Client: This site on a putative oxidoreductase from Escherichia coli mixes greasy side chains with charged groups and backbone that needs hydrogen bonds. How does a binder cover the first without stranding the rest?

The target is: MKKLRIGVVGLGGIAQKAWLPVLAAASDWTLQGAWSPTRAKALPICDSWRIPYADSLSSLAASCDAVFVHSSTASHFDVVSTLLNAGVHVCVDKPLAENLRDAERLVELAARKKLTLMVGFNRRFAPLYGELKTQLATAAR

The starting 67-residue minibinder is: SRSRMDVNVFKFVSKKSGRVLGYLLGIVREDDGEEEPSSEWVKSEDELLEAVKDADSVLIAEAPVDN

Consultant: Initially, its F10, F12 and W41 cover hydrophobic surface, while its E35 and K43 form salt bridges. All structures and binding outcomes here are computed, and none is measured. I call the best design so far the template, and residues belong to the binder unless I say target.

Client: What is the expected binding outcome of E35L, P37K, S39V and E62K?

Consultant: Much improved binding is predicted, so this becomes the template. K37 lies against target I14 and forms a salt bridge with target D93. V39 gives up serine's hydrogen bonds to target A18 but sits against target A18, W19 and V22. L35 loses the salt bridge to target R123, and K62 keeps a backbone bond to target T116. The new charge pair and greasier cover plausibly help, though the pose shifts and no substitution is isolated.

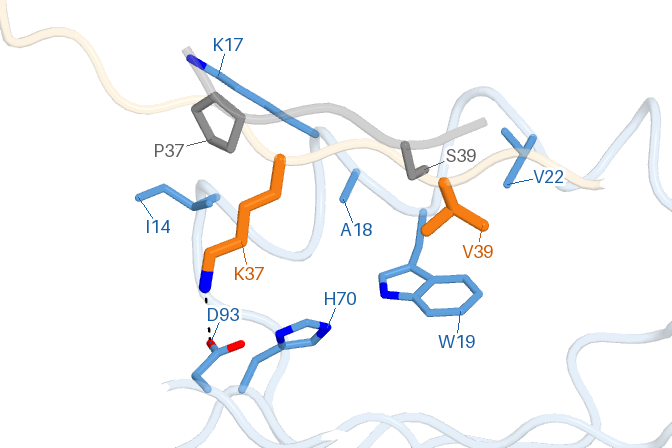
P37K and S39V, old side chains gray and new ones orange, with target residues including I14, W19, V22 and D93 in blue. The close-ups each come from a single predicted structure, whose polar contacts are dashed; the text goes by what most predictions agree on, which may be fewer bonds.

Client: Do V28T and I60V make the binder stick better?

Consultant: Yes, predicted binding improves, and both are carried into the template. T28 loses a marginal contact with target F121, while V60 gains a backbone hydrogen bond to target Q135 and rests on target L136. In the shifted pose, helix residues L48 and L49 reach target L136 and L132. The benefit may come from seating the binder against this target helix.

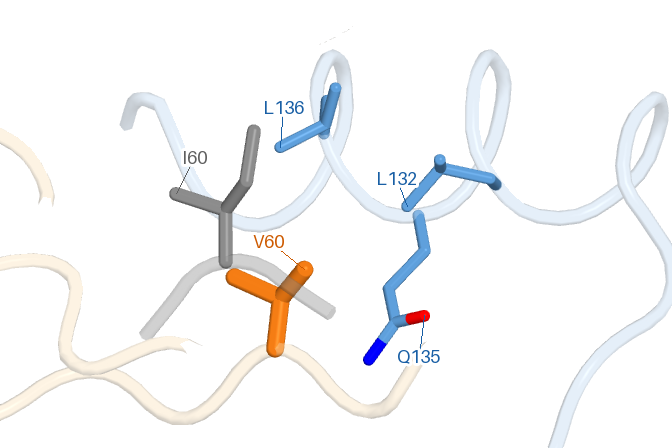
I60V with target L132, Q135 and L136.

Client: Where does the D6V, L21M variant stand relative to the template?

Consultant: Far behind in predicted binding. V6 and T28 settle against target F121, and M21 meets target L4 as leucine does. W41 loses its hydrogen bond to target D28, but the contacts hardly explain so large a drop.

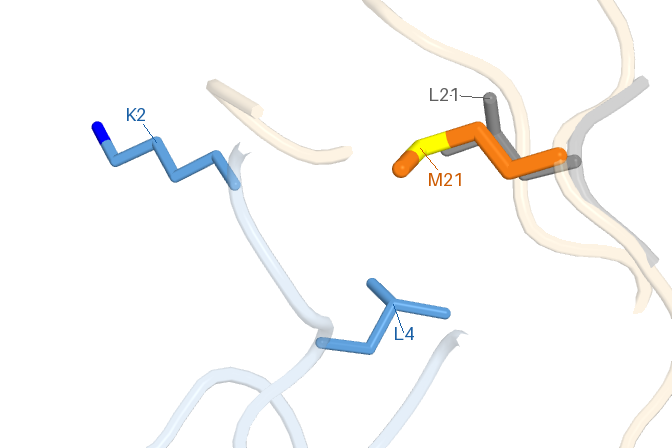
L21M with target K2 and L4.

Client: What should I expect from K37Y and A63Y?

Consultant: Much diminished binding is expected. Y37 trades the salt bridge with target D93 for a hydrogen bond to target W19. Y63 reaches beyond target H89 to target A66 and T116, while the pose shifts and F10 loses target A66 and H89. The missing charge and crowding around F10 may both cost something.

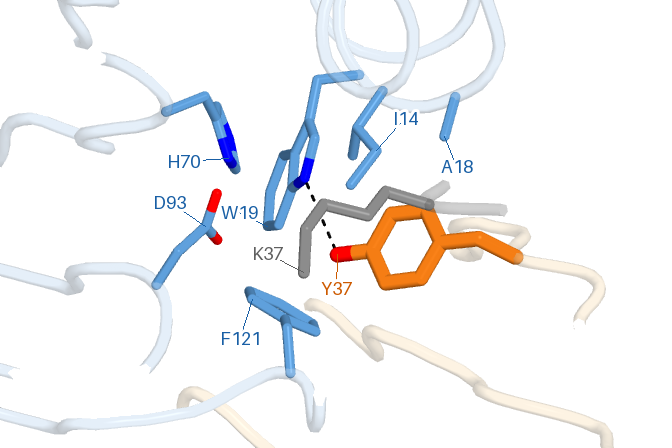
K37Y with target I14, A18, W19 and D93.

Client: Do K62R and D66S improve the hold?

Consultant: No, predicted binding stays roughly where it is, and the template stands. R62 keeps the backbone bond to target T116 but lacks lysine's bond to target R141. S66 drops a faint contact with target K2. Neither lost contact seems to matter much.

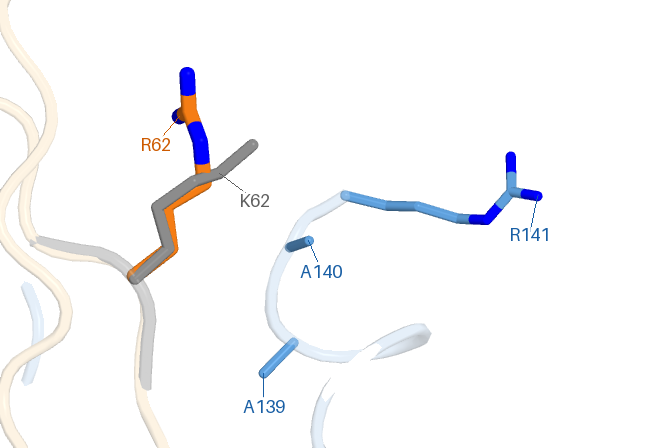
K62R with target A139, A140 and R141.

Client: Where do L21A and S38F leave the design?

Consultant: Behind the template, by prediction. A21 only grazes target L4, which leucine covers, and F38 does no more than serine at target A18. The pose shifts, and L48 and L49 lose contacts with the target helix. Hydrophobic cover seems to be lost with nothing in return.

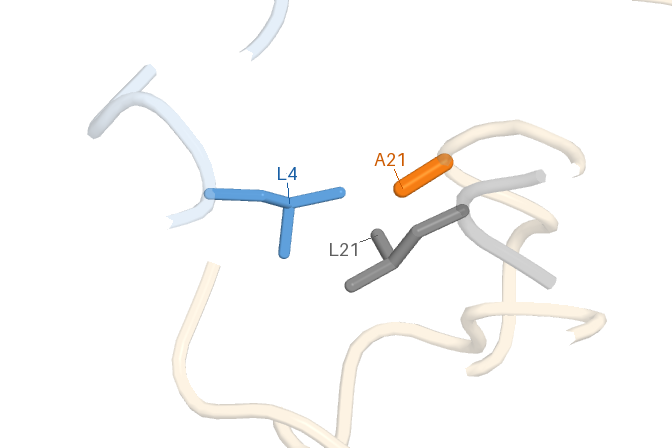
L21A with target L4.

Client: What is the likely outcome of L48D and L59W?

Consultant: Predicted binding is far weaker. The variant has no reliable pose, so its contacts are unknown. In the template, L48 touches target L136 and L59 touches target M118. A carboxylate is costly to bury against leucine, and tryptophan may be too large at 59.

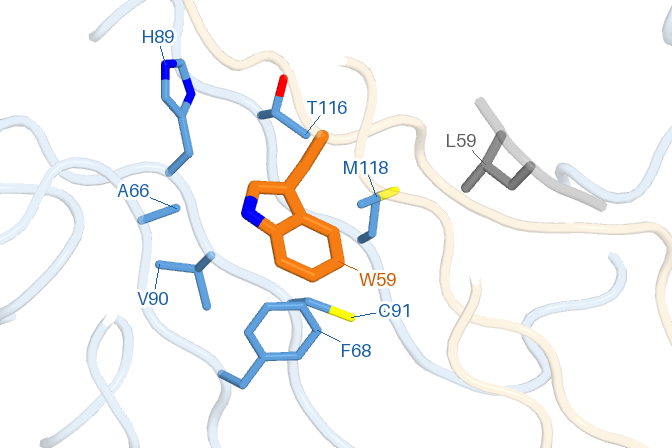
L59W, with the variant laid onto the template's pose, near target F68, C91 and M118.

Client: Does the binder stick better with L24Q, L48W, A63N and V65H?

Consultant: No, predicted binding is much worse, with no dependable placement. The template's L24 lies among target I6, W29 and F68, its A63 against target H89, and its V65 against target L4 and D65. Making all three polar may spoil that fit, as may extra bulk beside target L136.

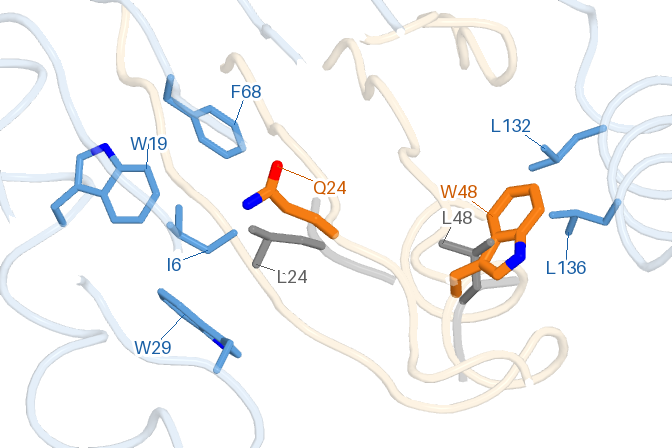
L24Q and L48W, overlaid on the template's pose, with target I6, W29, F68 and L136.

Client: How does a variant with N8L, G26F, K37P and V39L compare?

Consultant: It is predicted to fall far behind, and its pose is uncertain. Leucine has no amide to offer the backbone of target V119, where N8 bonds, and proline cannot pair with target D93. F26 and L39 add bulk near target F68 and W19. Any of these could contribute.

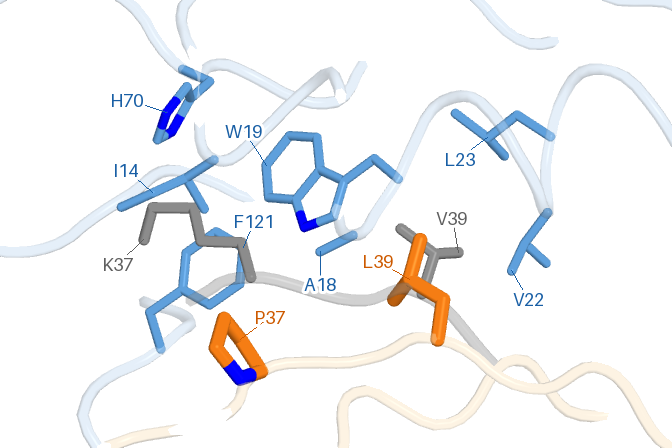
V39L and K37P with target I14, A18, W19 and V22.

Client: What is expected of R4F and N8D?

Consultant: A large loss of binding is predicted. F4 finds target R124, where arginine only brushes target F121 and R123. D8 keeps target M118 but loses target C91 and the bond to target V119. Aspartate cannot donate a side-chain hydrogen bond as asparagine can, which may matter, although R4F could share responsibility.

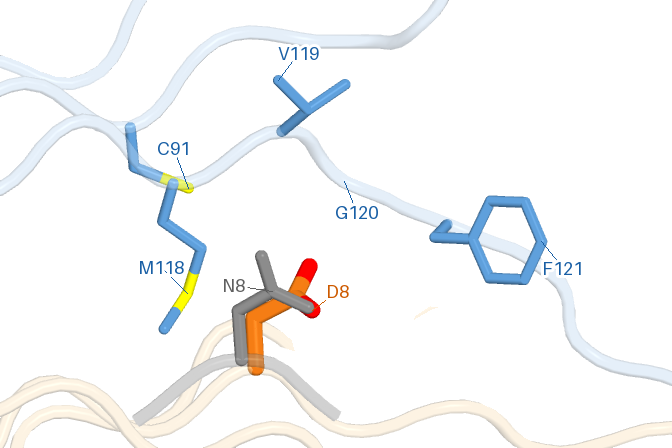
N8D with target C91, M118 and V119.

Client: Do R4K, W41F, K43S and A63V strengthen binding?

Consultant: No, they are predicted to weaken it greatly. F41 still meets target L4, D28 and W29, but lacks the indole nitrogen to bond with target D28, and S43 loses the salt bridge to that same aspartate. K4 stays peripheral, and V63 keeps target H89 while F10 loses it. Depriving target D28 of both polar partners is a plausible cause.

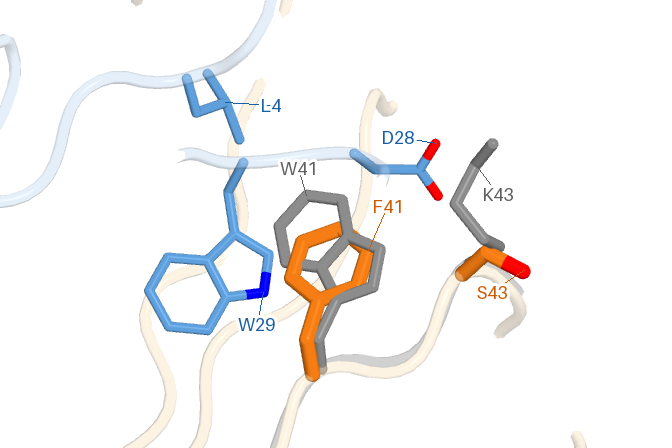
W41F and K43S with target L4, D28 and W29.

Client: Where does the V9I, F10N, K53A, L59S variant stand?

Consultant: Far behind in the predictions, with no trustworthy pose. V9 and K53 make only glancing contacts in the template, but F10 fills a patch including target F68, H89, C91 and M118, and L59 also covers that methionine. Small polar replacements probably leave this surface poorly matched.

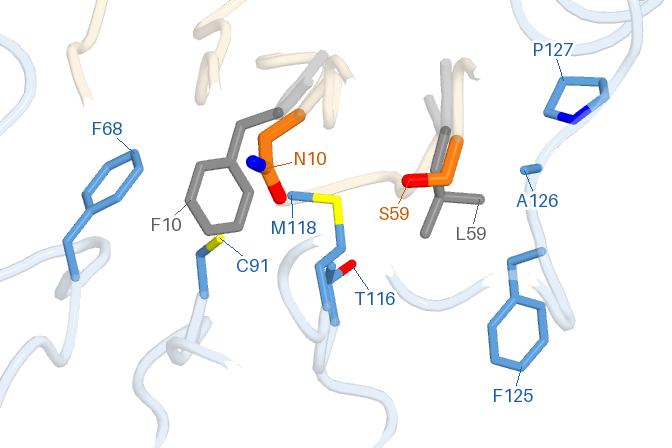
F10N and L59S, overlaid on the template's pose, with target F68, C91, T116 and M118.

Client: What binding outcome do you expect from R4F, K11R, K37W and L49Y?

Consultant: Diminished binding is the prediction. R11 loses lysine's bond to target A139, and Y49 leaves target L132 and L136. W37 forfeits the salt bridge but spreads over target I14, A18, F68 and H70, and F4 meets target R123. That added cover may partly offset the losses.

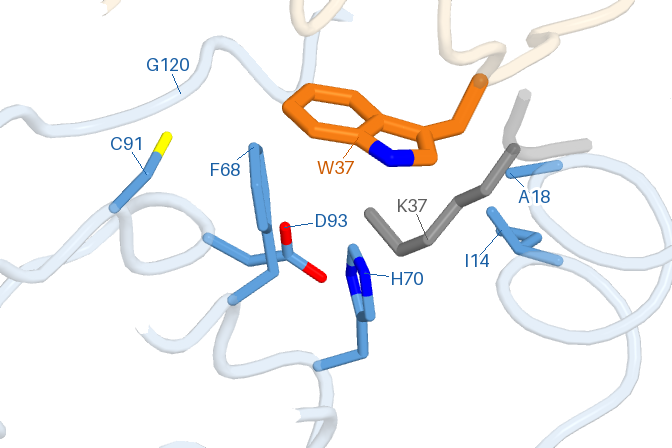
K37W with target I14, F68, H70 and D93.

Client: Do L48F and D66T make it stick better?

Consultant: No, modelled binding is far worse. F48 loses leucine's contact with target L136, and as the pose shifts, L49 and V60 also lose contacts on that helix. T66 gives up only a faint touch on target K2. Since serine at 66 seems tolerated, I suspect the ring at 48 fits poorly.

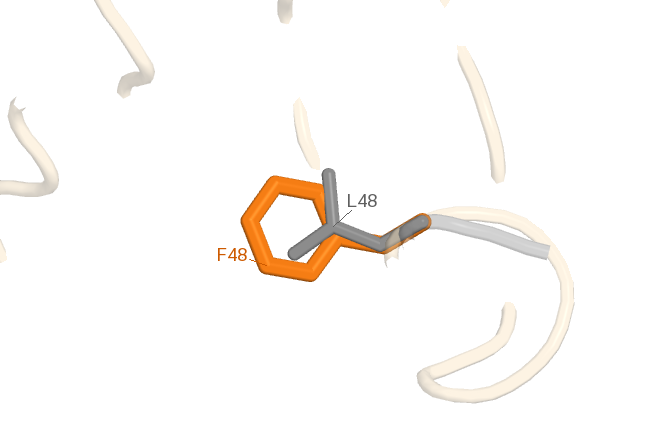
L48F, with the template laid onto the new pose and no target residue near enough to draw.

Client: How do R4W, F10L, E45I and K62V compare with the template?

Consultant: They put predicted binding far behind. L10 retains only target F68 and M118 from phenylalanine's broad patch. I45 loses target L136, V62 loses the bond to target R141, and W4 remains marginal. The pose shifts too. An underfilled patch at 10 is one likely contributor.

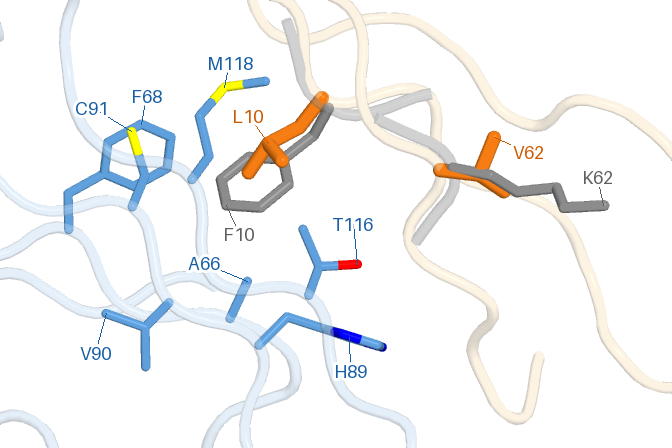
F10L and K62V with target F68, H89, T116 and M118.

Client: What is the expected outcome of K37Q and D66N?

Consultant: Binding is expected to be much diminished. Q37 leaves target I14 and D93, bonding to target W19 and touching target F121 instead. N66 only skims target D65. The pose shifts, and N8, F10 and F12 each lose some contact. A neutral amide apparently cannot replace lysine's charge, though that substitution is not isolated.

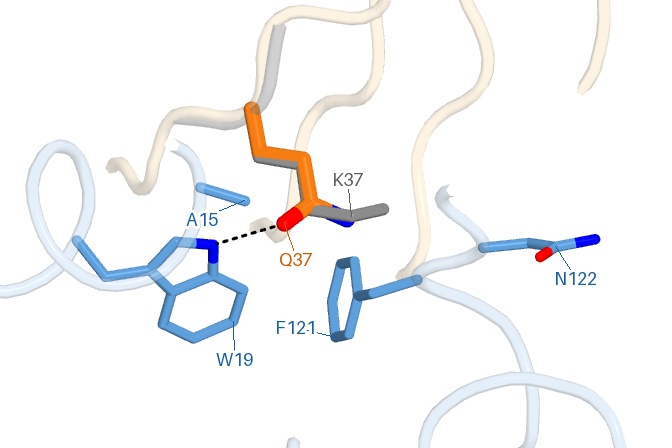
K37Q, with the template laid onto the new pose, near target W19 and F121.

Client: Which design is best overall?

Consultant: The one carrying V28T, E35L, P37K, S39V, I60V and E62K. Its predicted binding is far better than the start's, and its interface is modelled with confidence.

Its sequence is: SRSRMDVNVFKFVSKKSGRVLGYLLGITREDDGELEKSVEWVKSEDELLEAVKDADSVLVAKAPVDN

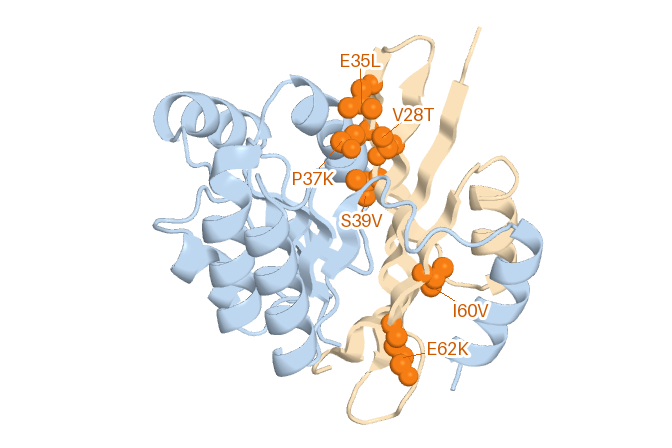
The final complex, target pale blue and binder pale orange, with side chains that differ from the start as orange spheres.

Client: What does this target want from a binder?

Consultant: The predictions favor closely fitted hydrophobic cover: phenylalanine at 10 on the target's strands, supported by F12, L21, L24 and L59, with valine at 39 and a small residue at 63. Against target L132 and L136, they favor aliphatic side chains, as in L48, L49 and V60.

They also favor specific polar partners: lysine at 37 for target D93, tryptophan at 41 and lysine at 43 for target D28, and asparagine at 8 for the backbone of target V119. Positions 62 and 66 appear to allow some variation.

They disfavor removing those partners, putting polar groups on the hydrophobic face, and replacing the leucines at 48, 49 or 59 with aromatic rings. Because the substitutions come in groups, each single-position preference remains an inference.